# A minibinder against a Clostridia DUF5680 domain-containing protein

The starting design was a 93-residue minibinder that laid its first strand alongside a strand of the target, a DUF5680 domain-containing protein from Clostridia. Each variant's structure and change in binding were computed by a predictive model, not measured.

Target sequence: MLDILQKVIIEGRLSCYVKKTKDFNPYIKSDVYDWEFKKEINQYIFKDSYRGFNPYAGVEIIIEKESNKVVWICDYVGYVLDTCPIDANQIYDFLKEARGKHLVECKFNLFLNFTF

Starting design: PEIYLILVIRERLRPLDDDDDEEDVEEILARRAEKLRERAREDAEDFSSPEELARVAAAYLREDDEDDDNAEGIFIFVVEPDEDGFGLRKLPN

A model of the two together, with the target as the first chain:
Amino acid sequence: MLDILQKVIIEGRLSCYVKKTKDFNPYIKSDVYDWEFKKEINQYIFKDSYRGFNPYAGVEIIIEKESNKVVWICDYVGYVLDTCPIDANQIYDFLKEARGKHLVECKFNLFLNFTF
Amino acid sequence: PEIYLILVIRERLRPLDDDDDEEDVEEILARRAEKLRERAREDAEDFSSPEELARVAAAYLREDDEDDDNAEGIFIFVVEPDEDGFGLRKLPN
Repeated sequence: MLDILQKVIIEGRLSCYVKKTKDFNPYIKSDVYDWEFKKEINQYIFKDSYRGFNPYAGVEIIIEKESNKVVWICDYVGYVLDTCPIDANQIYDFLKEARGKHLVECKFNLFLNFTF
Repeated sequence: PEIYLILVIRERLRPLDDDDDEEDVEEILARRAEKLRERAREDAEDFSSPEELARVAAAYLREDDEDDDNAEGIFIFVVEPDEDGFGLRKLPN
């Protein structure tokens, strides 16, 4: 079960904020959040929804399709500090690329709290 | 040390015996997301040390942990200058 959820998380994340560029936005506008993304992955639905720009905050969830129950939640908050001399978009571009690379290589170990 | 960005993430497994449906959970989480964003704005104004700010942000997410028996983890990441641009580093929590 945890191995399957890890695969859903990796595929989901690689499909949303990692893919977002100036020319491609996989998110759609949301009345409840500012932006949301949804993807079906086997028997699960991965969703990522967030508000704001700086700071930003949001949530990733995984829903089991048959039961319609939320089985995993990841909330987050991020911000570029006022002391940063660099445009926030450049920082966010780097963060997106770094997280994408680590998801492919599984170096962050974010998912490993459920295993080992 | 100079820190450009702080990212705090809390992940948790939900037990299947939870009676809340998807719609109720999403509404709760949307309000939480807005609350987190407002607190981050206020904290960024009050702190001169980026490391203190990161730990306050982590404590922030932990405030909702006290009664939870689900498996979970809290992760703190920072973006900082590196020799060729930027580096991403995980802080202890």

Binder residues Y4, I6, V8, R10, R12 and R14 formed a ladder of backbone hydrogen bonds running from target L81 to V71. The binder's first helix covered the adjoining sheet, while its L5, V79, F86 and L88 met a hydrophobic patch around target I91, F94 and L95.

## The hydrophobic patch and the first helix

The first candidate carried F86L in the binder's third strand, where phenylalanine had rested against target I86, I91 and F94. Computed binding was about the same, and the change was not kept. Leucine lost I86 but still reached the other two, suggesting that a smaller hydrophobic side chain sufficed.

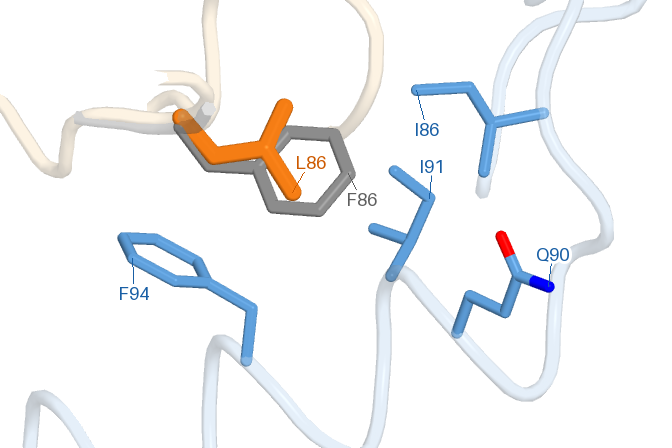
F86L beside target I86, I91 and F94, with the old side chain gray, the new one orange and target residues blue. Here and below, any dashes link polar atoms that lie close in one sampled model; the description keeps to bonds found in a majority of the models.

V25N placed a polar amide in the binder's first helix, where valine had touched target V70. The change was predicted to be harmless but was not adopted. Asparagine made no stable target contact, while the backbone of binder L16 gained a hydrogen bond to target K69. The valine contact was probably either minor or offset by this bond.

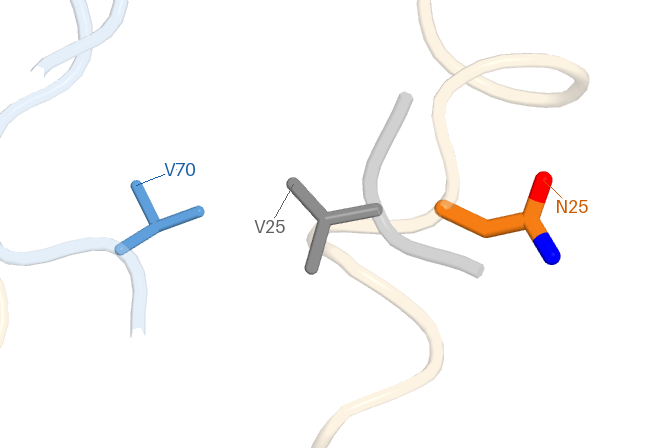
V25N shown with target V70.

Further along that helix, R32L replaced an arginine that lay against target D75 and formed a salt bridge with it. Computed binding went down, so arginine stayed. Leucine only grazed D75, and binder I3, A33 and R37 lost their respective contacts with target L81, A57 and G52. The likely cause was the exchange of a charge partner for a nonpolar group beside the carboxylate, together with looser packing elsewhere.

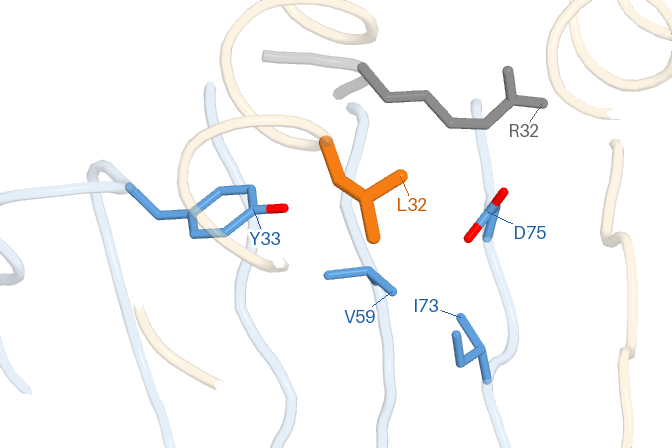
R32L among target Y33, V59, I73 and D75.

## Near the ends of the target chain

A71H enlarged a binder loop residue that had no stable contact with the target. Computed binding held level, and alanine was retained. Histidine reached target F111, but binder R41 parted from target P55 and binder L53 from target Y79. The new ring contact may have been balanced by those losses.

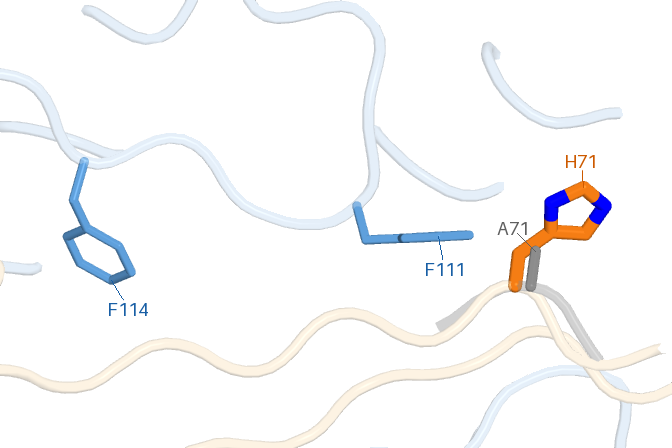
A71H near target F111 and F114.

E72R reversed the charge at the neighboring position, in the binder's second strand, where glutamate had no steady partner on the target. There was neither a predicted gain nor a loss, and the change was set aside. Arginine merely brushed target F116, so charge seemed to matter little here.

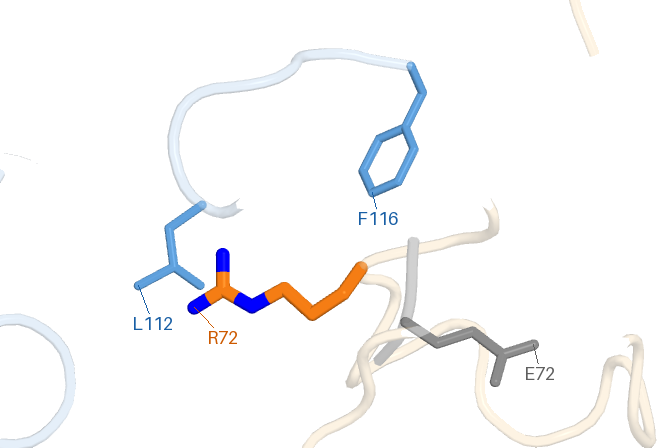
E72R with target L112 and F116.

In the binder's first strand, L13F put an aromatic ring in place of a leucine that touched target L2. This was predicted to be harmless, leaving the starting design as the best design so far. Phenylalanine lay against target L5 and W72 instead, apparently trading one hydrophobic contact for others of similar worth.

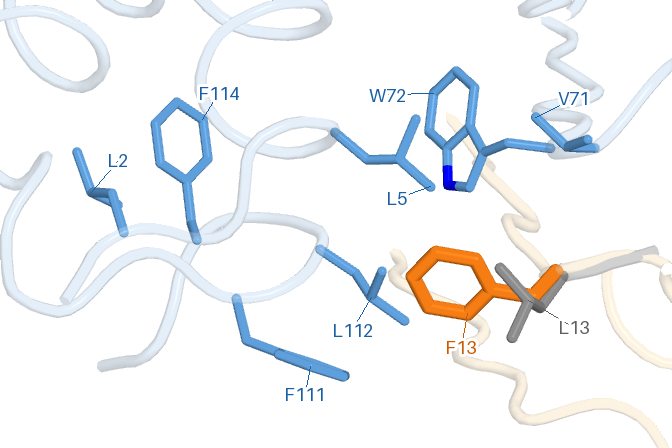
L13F and its target surroundings, including L2, L5 and W72.

## The face of the target sheet

V25I added one carbon to the binder helix residue that contacted target V70. Computed binding hardly moved, and valine stayed. Isoleucine made only glancing contact with target V70 and I73, and the backbone of binder L16 again bonded to target K69. With asparagine also tolerated, this position appeared undemanding.

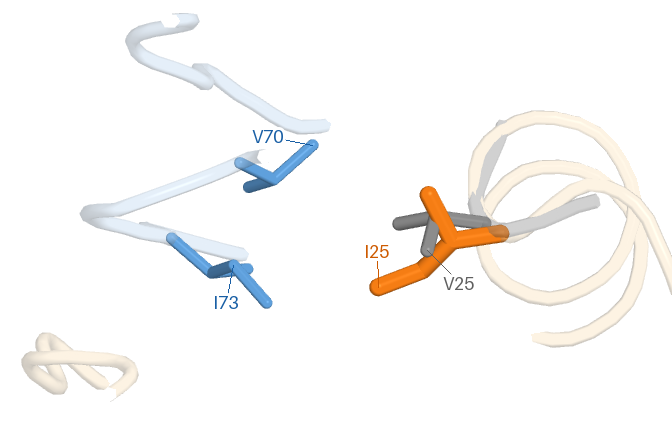
V25I next to target V70 and I73.

R14G removed a side chain from the binder's first strand. Arginine had lain across target V70, V71 and I73 while its backbone paired with V71. Predicted binding was essentially unchanged, and the candidate was not taken forward. Glycine gave up the packing but preserved the hydrogen bonding, which suggested that the backbone was the more important part of this residue.

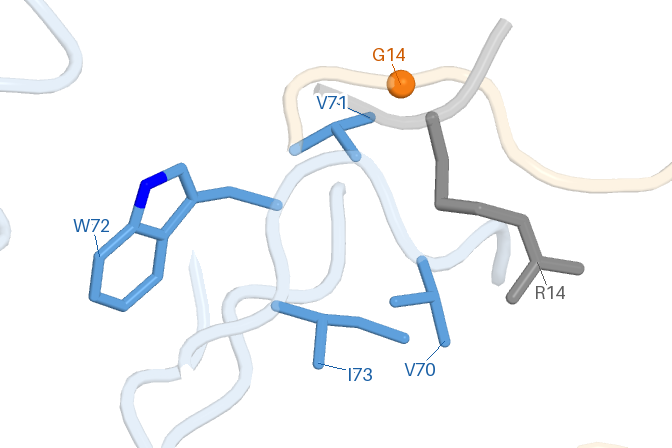
R14G alongside target V70, V71, W72 and I73.

R37I, in the binder's first helix, replaced an arginine that stretched over target R51, G52, P55, Y56 and A57. The prediction was neutral, so arginine remained. Isoleucine held all of these contacts except G52. The arginine had probably served through the hydrocarbon part of its side chain more than through its charge.

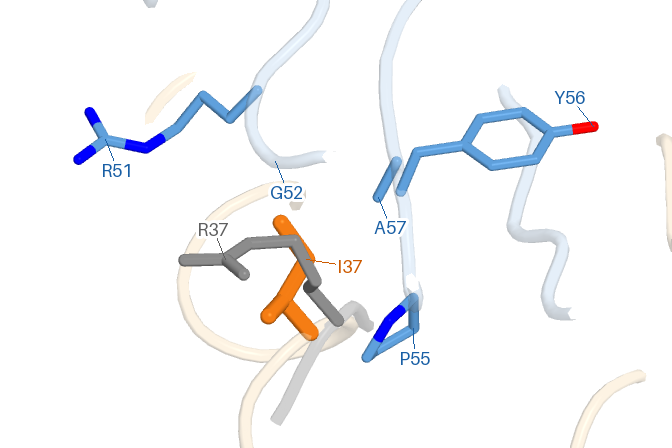
R37I with target R51, G52, P55, Y56 and A57.

## Around the target's pairing strand and the loop beyond it

F47Y added a hydroxyl group to a binder loop phenylalanine that made no stable target contact. Computed binding went up, and this candidate became the best design so far. Tyrosine lightly touched target L81 and T83, and binder R14 gained a hydrogen bond to the backbone of target V70. A ring with a polar tip may suit this mixed polar and nonpolar edge, although such faint local contacts did not fully explain the result.

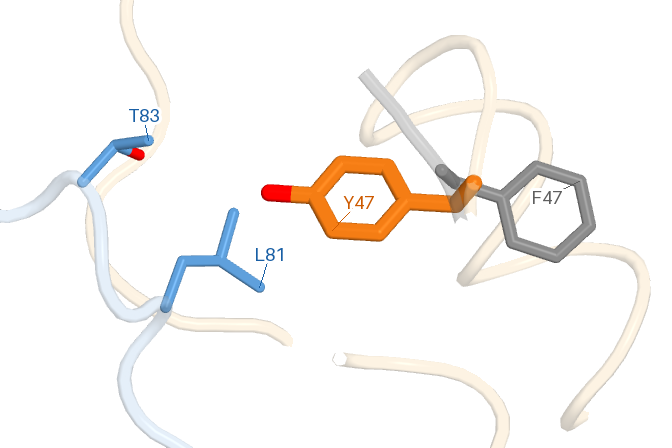
F47Y near target L81 and T83.

With Y47 in place, L7E introduced a carboxylate into the binder's first strand, where leucine sat against target Y56 and L95. The change was predicted to be harmful and was discarded. Glutamate formed a hydrogen bond with target Y56 and a salt bridge with R99, and touched G78. Binder I9, E11 and L13 gained contacts along target L110 to L112, whereas binder I3 left target L81 and binder R12 lost its salt bridge to target D75. The cost of taking a charge out of water into a largely hydrophobic site, along with these shifts, probably outweighed the new bonds.

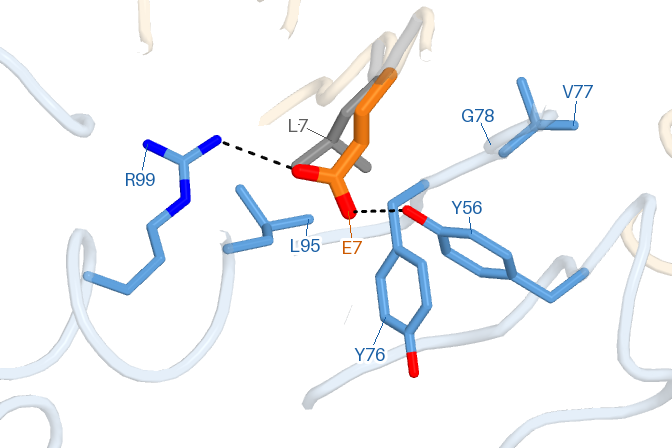
L7E among target Y56, G78, L95 and R99.

## Along the binder's first helix

E23R reversed the charge of a binder helix residue that had no steady target partner. Computed binding stayed where it was, and glutamate was kept. Arginine found no partner either, as would be expected for a position outside the interface.

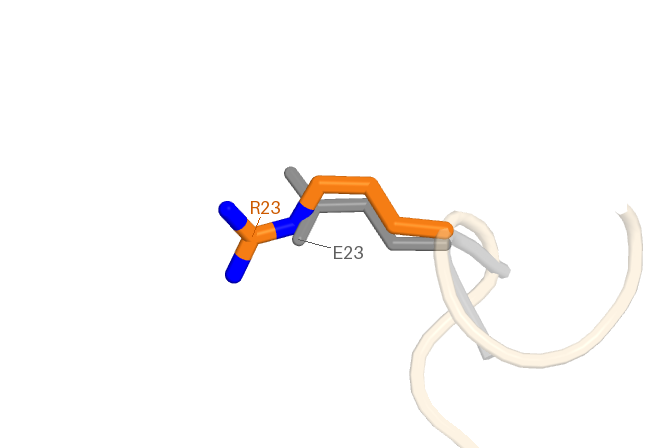
E23R on the binder, with no target residue close enough to be drawn.

A40V enlarged an alanine in the same helix that touched target P55 and Y79. The result was a predicted gain, and V40 joined Y47 in the best design so far. Valine kept both contacts and also reached target V77. Binder V8, Y47 and L61 settled against target V77, L81 and D75, respectively, while binder I6 lost target L81. The two extra methyl groups plausibly filled spare room over a hydrophobic part of the sheet.

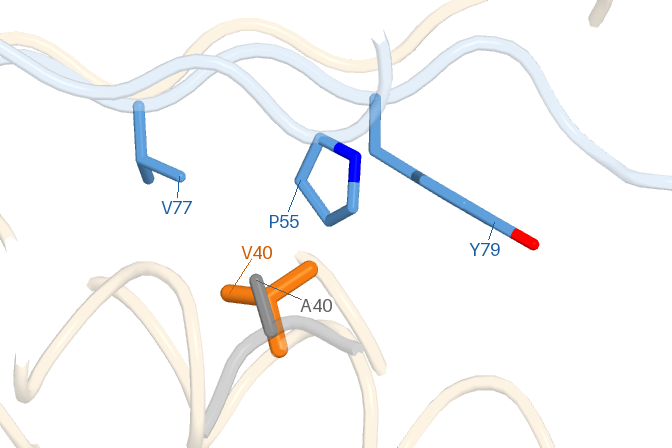
A40V beside target P55, V77 and Y79.

## The binder's strands

R10S shortened a residue in the binder's first strand that held target D75 through both backbone hydrogen bonding and a salt bridge. It was predicted to be harmless but was not carried forward. Serine retained only the backbone pairing. The bridge may have been dispensable because binder R12 also supplied a positive charge to target D75.

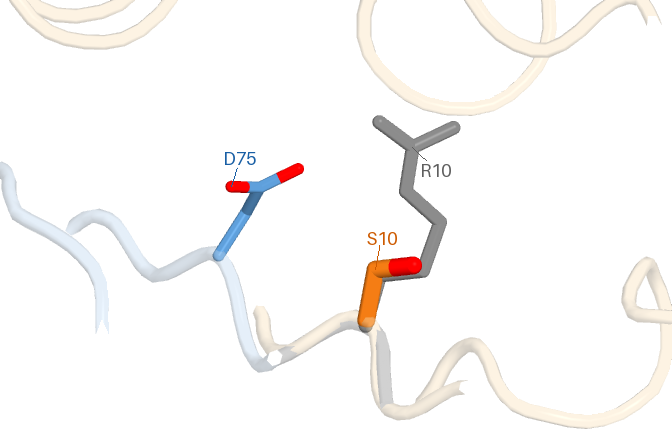
R10S shown with target D75.

F86L was then tried on the design carrying Y47 and V40, in which the binder's phenylalanine still contacted target I86, I91 and F94. Computed binding was again little changed, and F86 stayed. Leucine kept I91 and F94, and binder R10 lost its salt bridge to target D75. As before, reaching target I86 appeared optional.

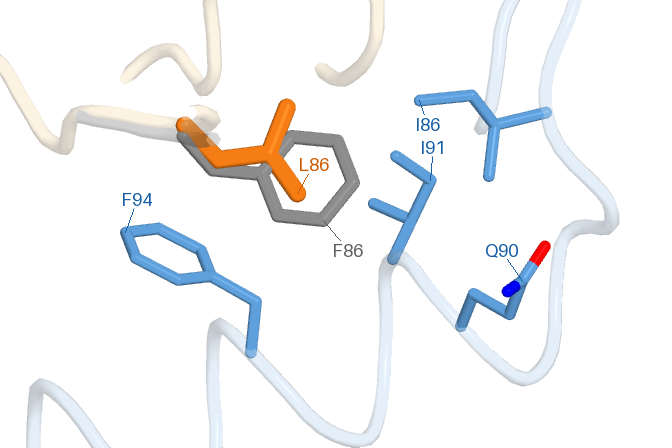
F86L with target I86, Q90, I91 and F94.

E11N removed a charge from the binder's first strand, where glutamate formed a salt bridge with target R13 and lay against W72, C74 and L112. No clear shift in computed binding followed, so glutamate was retained. Asparagine exchanged those contacts for a hydrogen bond to the backbone of target L110, and binder L13 lost target L2. The new bond may have compensated, or the old contacts may have contributed little.

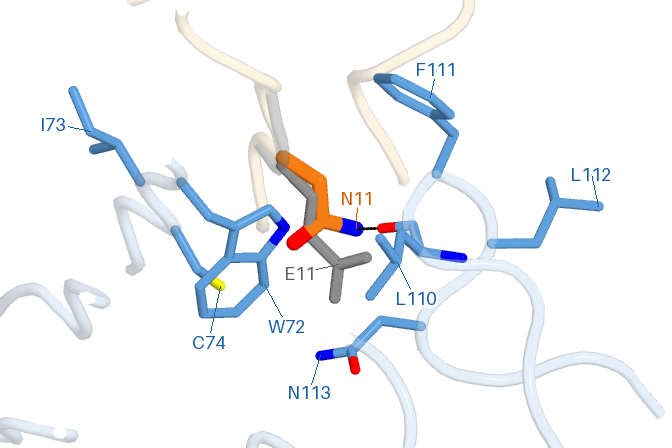
E11N amid target W72, C74, L110 and L112.

In the binder's second strand, V79I lengthened a valine that rested on target I91 and F94. Predicted binding remained similar, and the change was dropped. Isoleucine additionally reached target L95, but binder L5 and L88 both lost that residue, and the bridge from binder R10 to target D75 disappeared. The added bulk seemed to redistribute packing in a patch that was already filled.

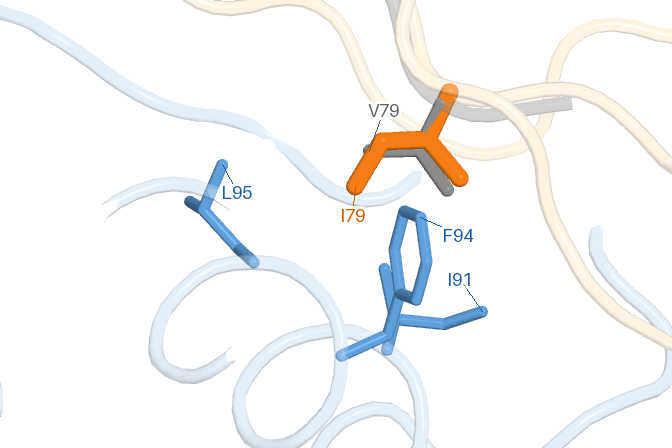
V79I facing target I91, F94 and L95.

## The surface around target Y33

A30M placed a long, flexible side chain in the binder's first helix, where alanine touched target Y33 and made a backbone hydrogen bond to it. Computed binding was about level, and alanine stayed. Methionine spread over target Y33, S49, Y50 and V59 without that bond. Binder E22 left target I63, gaining packing and a salt bridge with target K69 and a hydrogen bond to the V70 backbone, while binder L16 lost target V71. These exchanges probably offset one another.

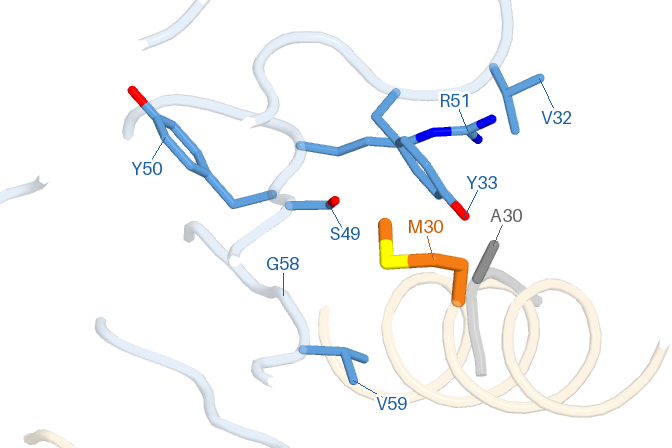
A30M among target Y33, S49, Y50 and V59.

## The whole interface

The best design overall carried F47Y and A40V. Its computed binding was above that of the starting design, and its interface was predicted with confidence.

Final design: PEIYLILVIRERLRPLDDDDDEEDVEEILARRAEKLRERVREDAEDYSSPEELARVAAAYLREDDEDDDNAEGIFIFVVEPDEDGFGLRKLPN

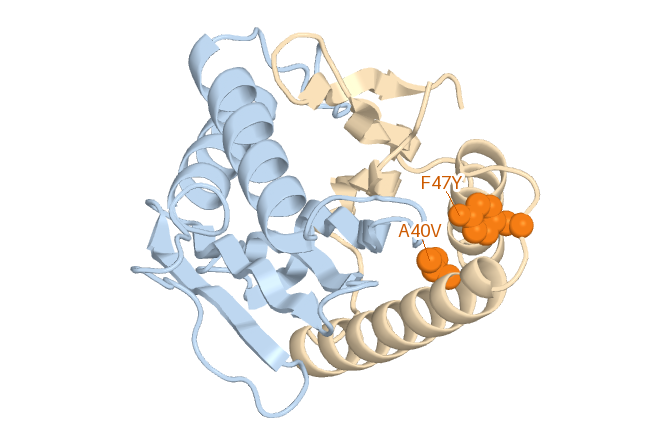
The whole final complex, with the target pale blue, the binder pale orange and the side chains changed by F47Y and A40V as orange spheres.

The predictions favored a binder whose first strand paired, through the backbones of alternate residues from 4 to 14, with the target stretch from L81 to V71. Side chains at binder positions 10, 11, 13 and 14 each tolerated the single replacement tried. Position 7 was better served by hydrophobic leucine than by glutamate, even when the glutamate found polar partners.

Around that strand, the preferred surface was largely nonpolar. Valine was favored over alanine at binder position 40, facing target P55, V77 and Y79, and tyrosine over phenylalanine at position 47, beside target L81. Binder L5, V79, F86 and L88 covered the patch at target I91, F94 and L95, where modest size changes at 79 and 86 were neutral. Arginine was preferred to leucine at binder position 32, near target D75, although this was tested only in the starting design; in the final one, binder R10 and R12 made the salt bridges to D75.

The predictions therefore argued against an acidic residue at binder position 7 and against trading the charge at position 32 for a hydrophobic group. They also gave no reward for extra bulk at binder positions 30, 71 or 79, where new contacts came at the expense of existing ones.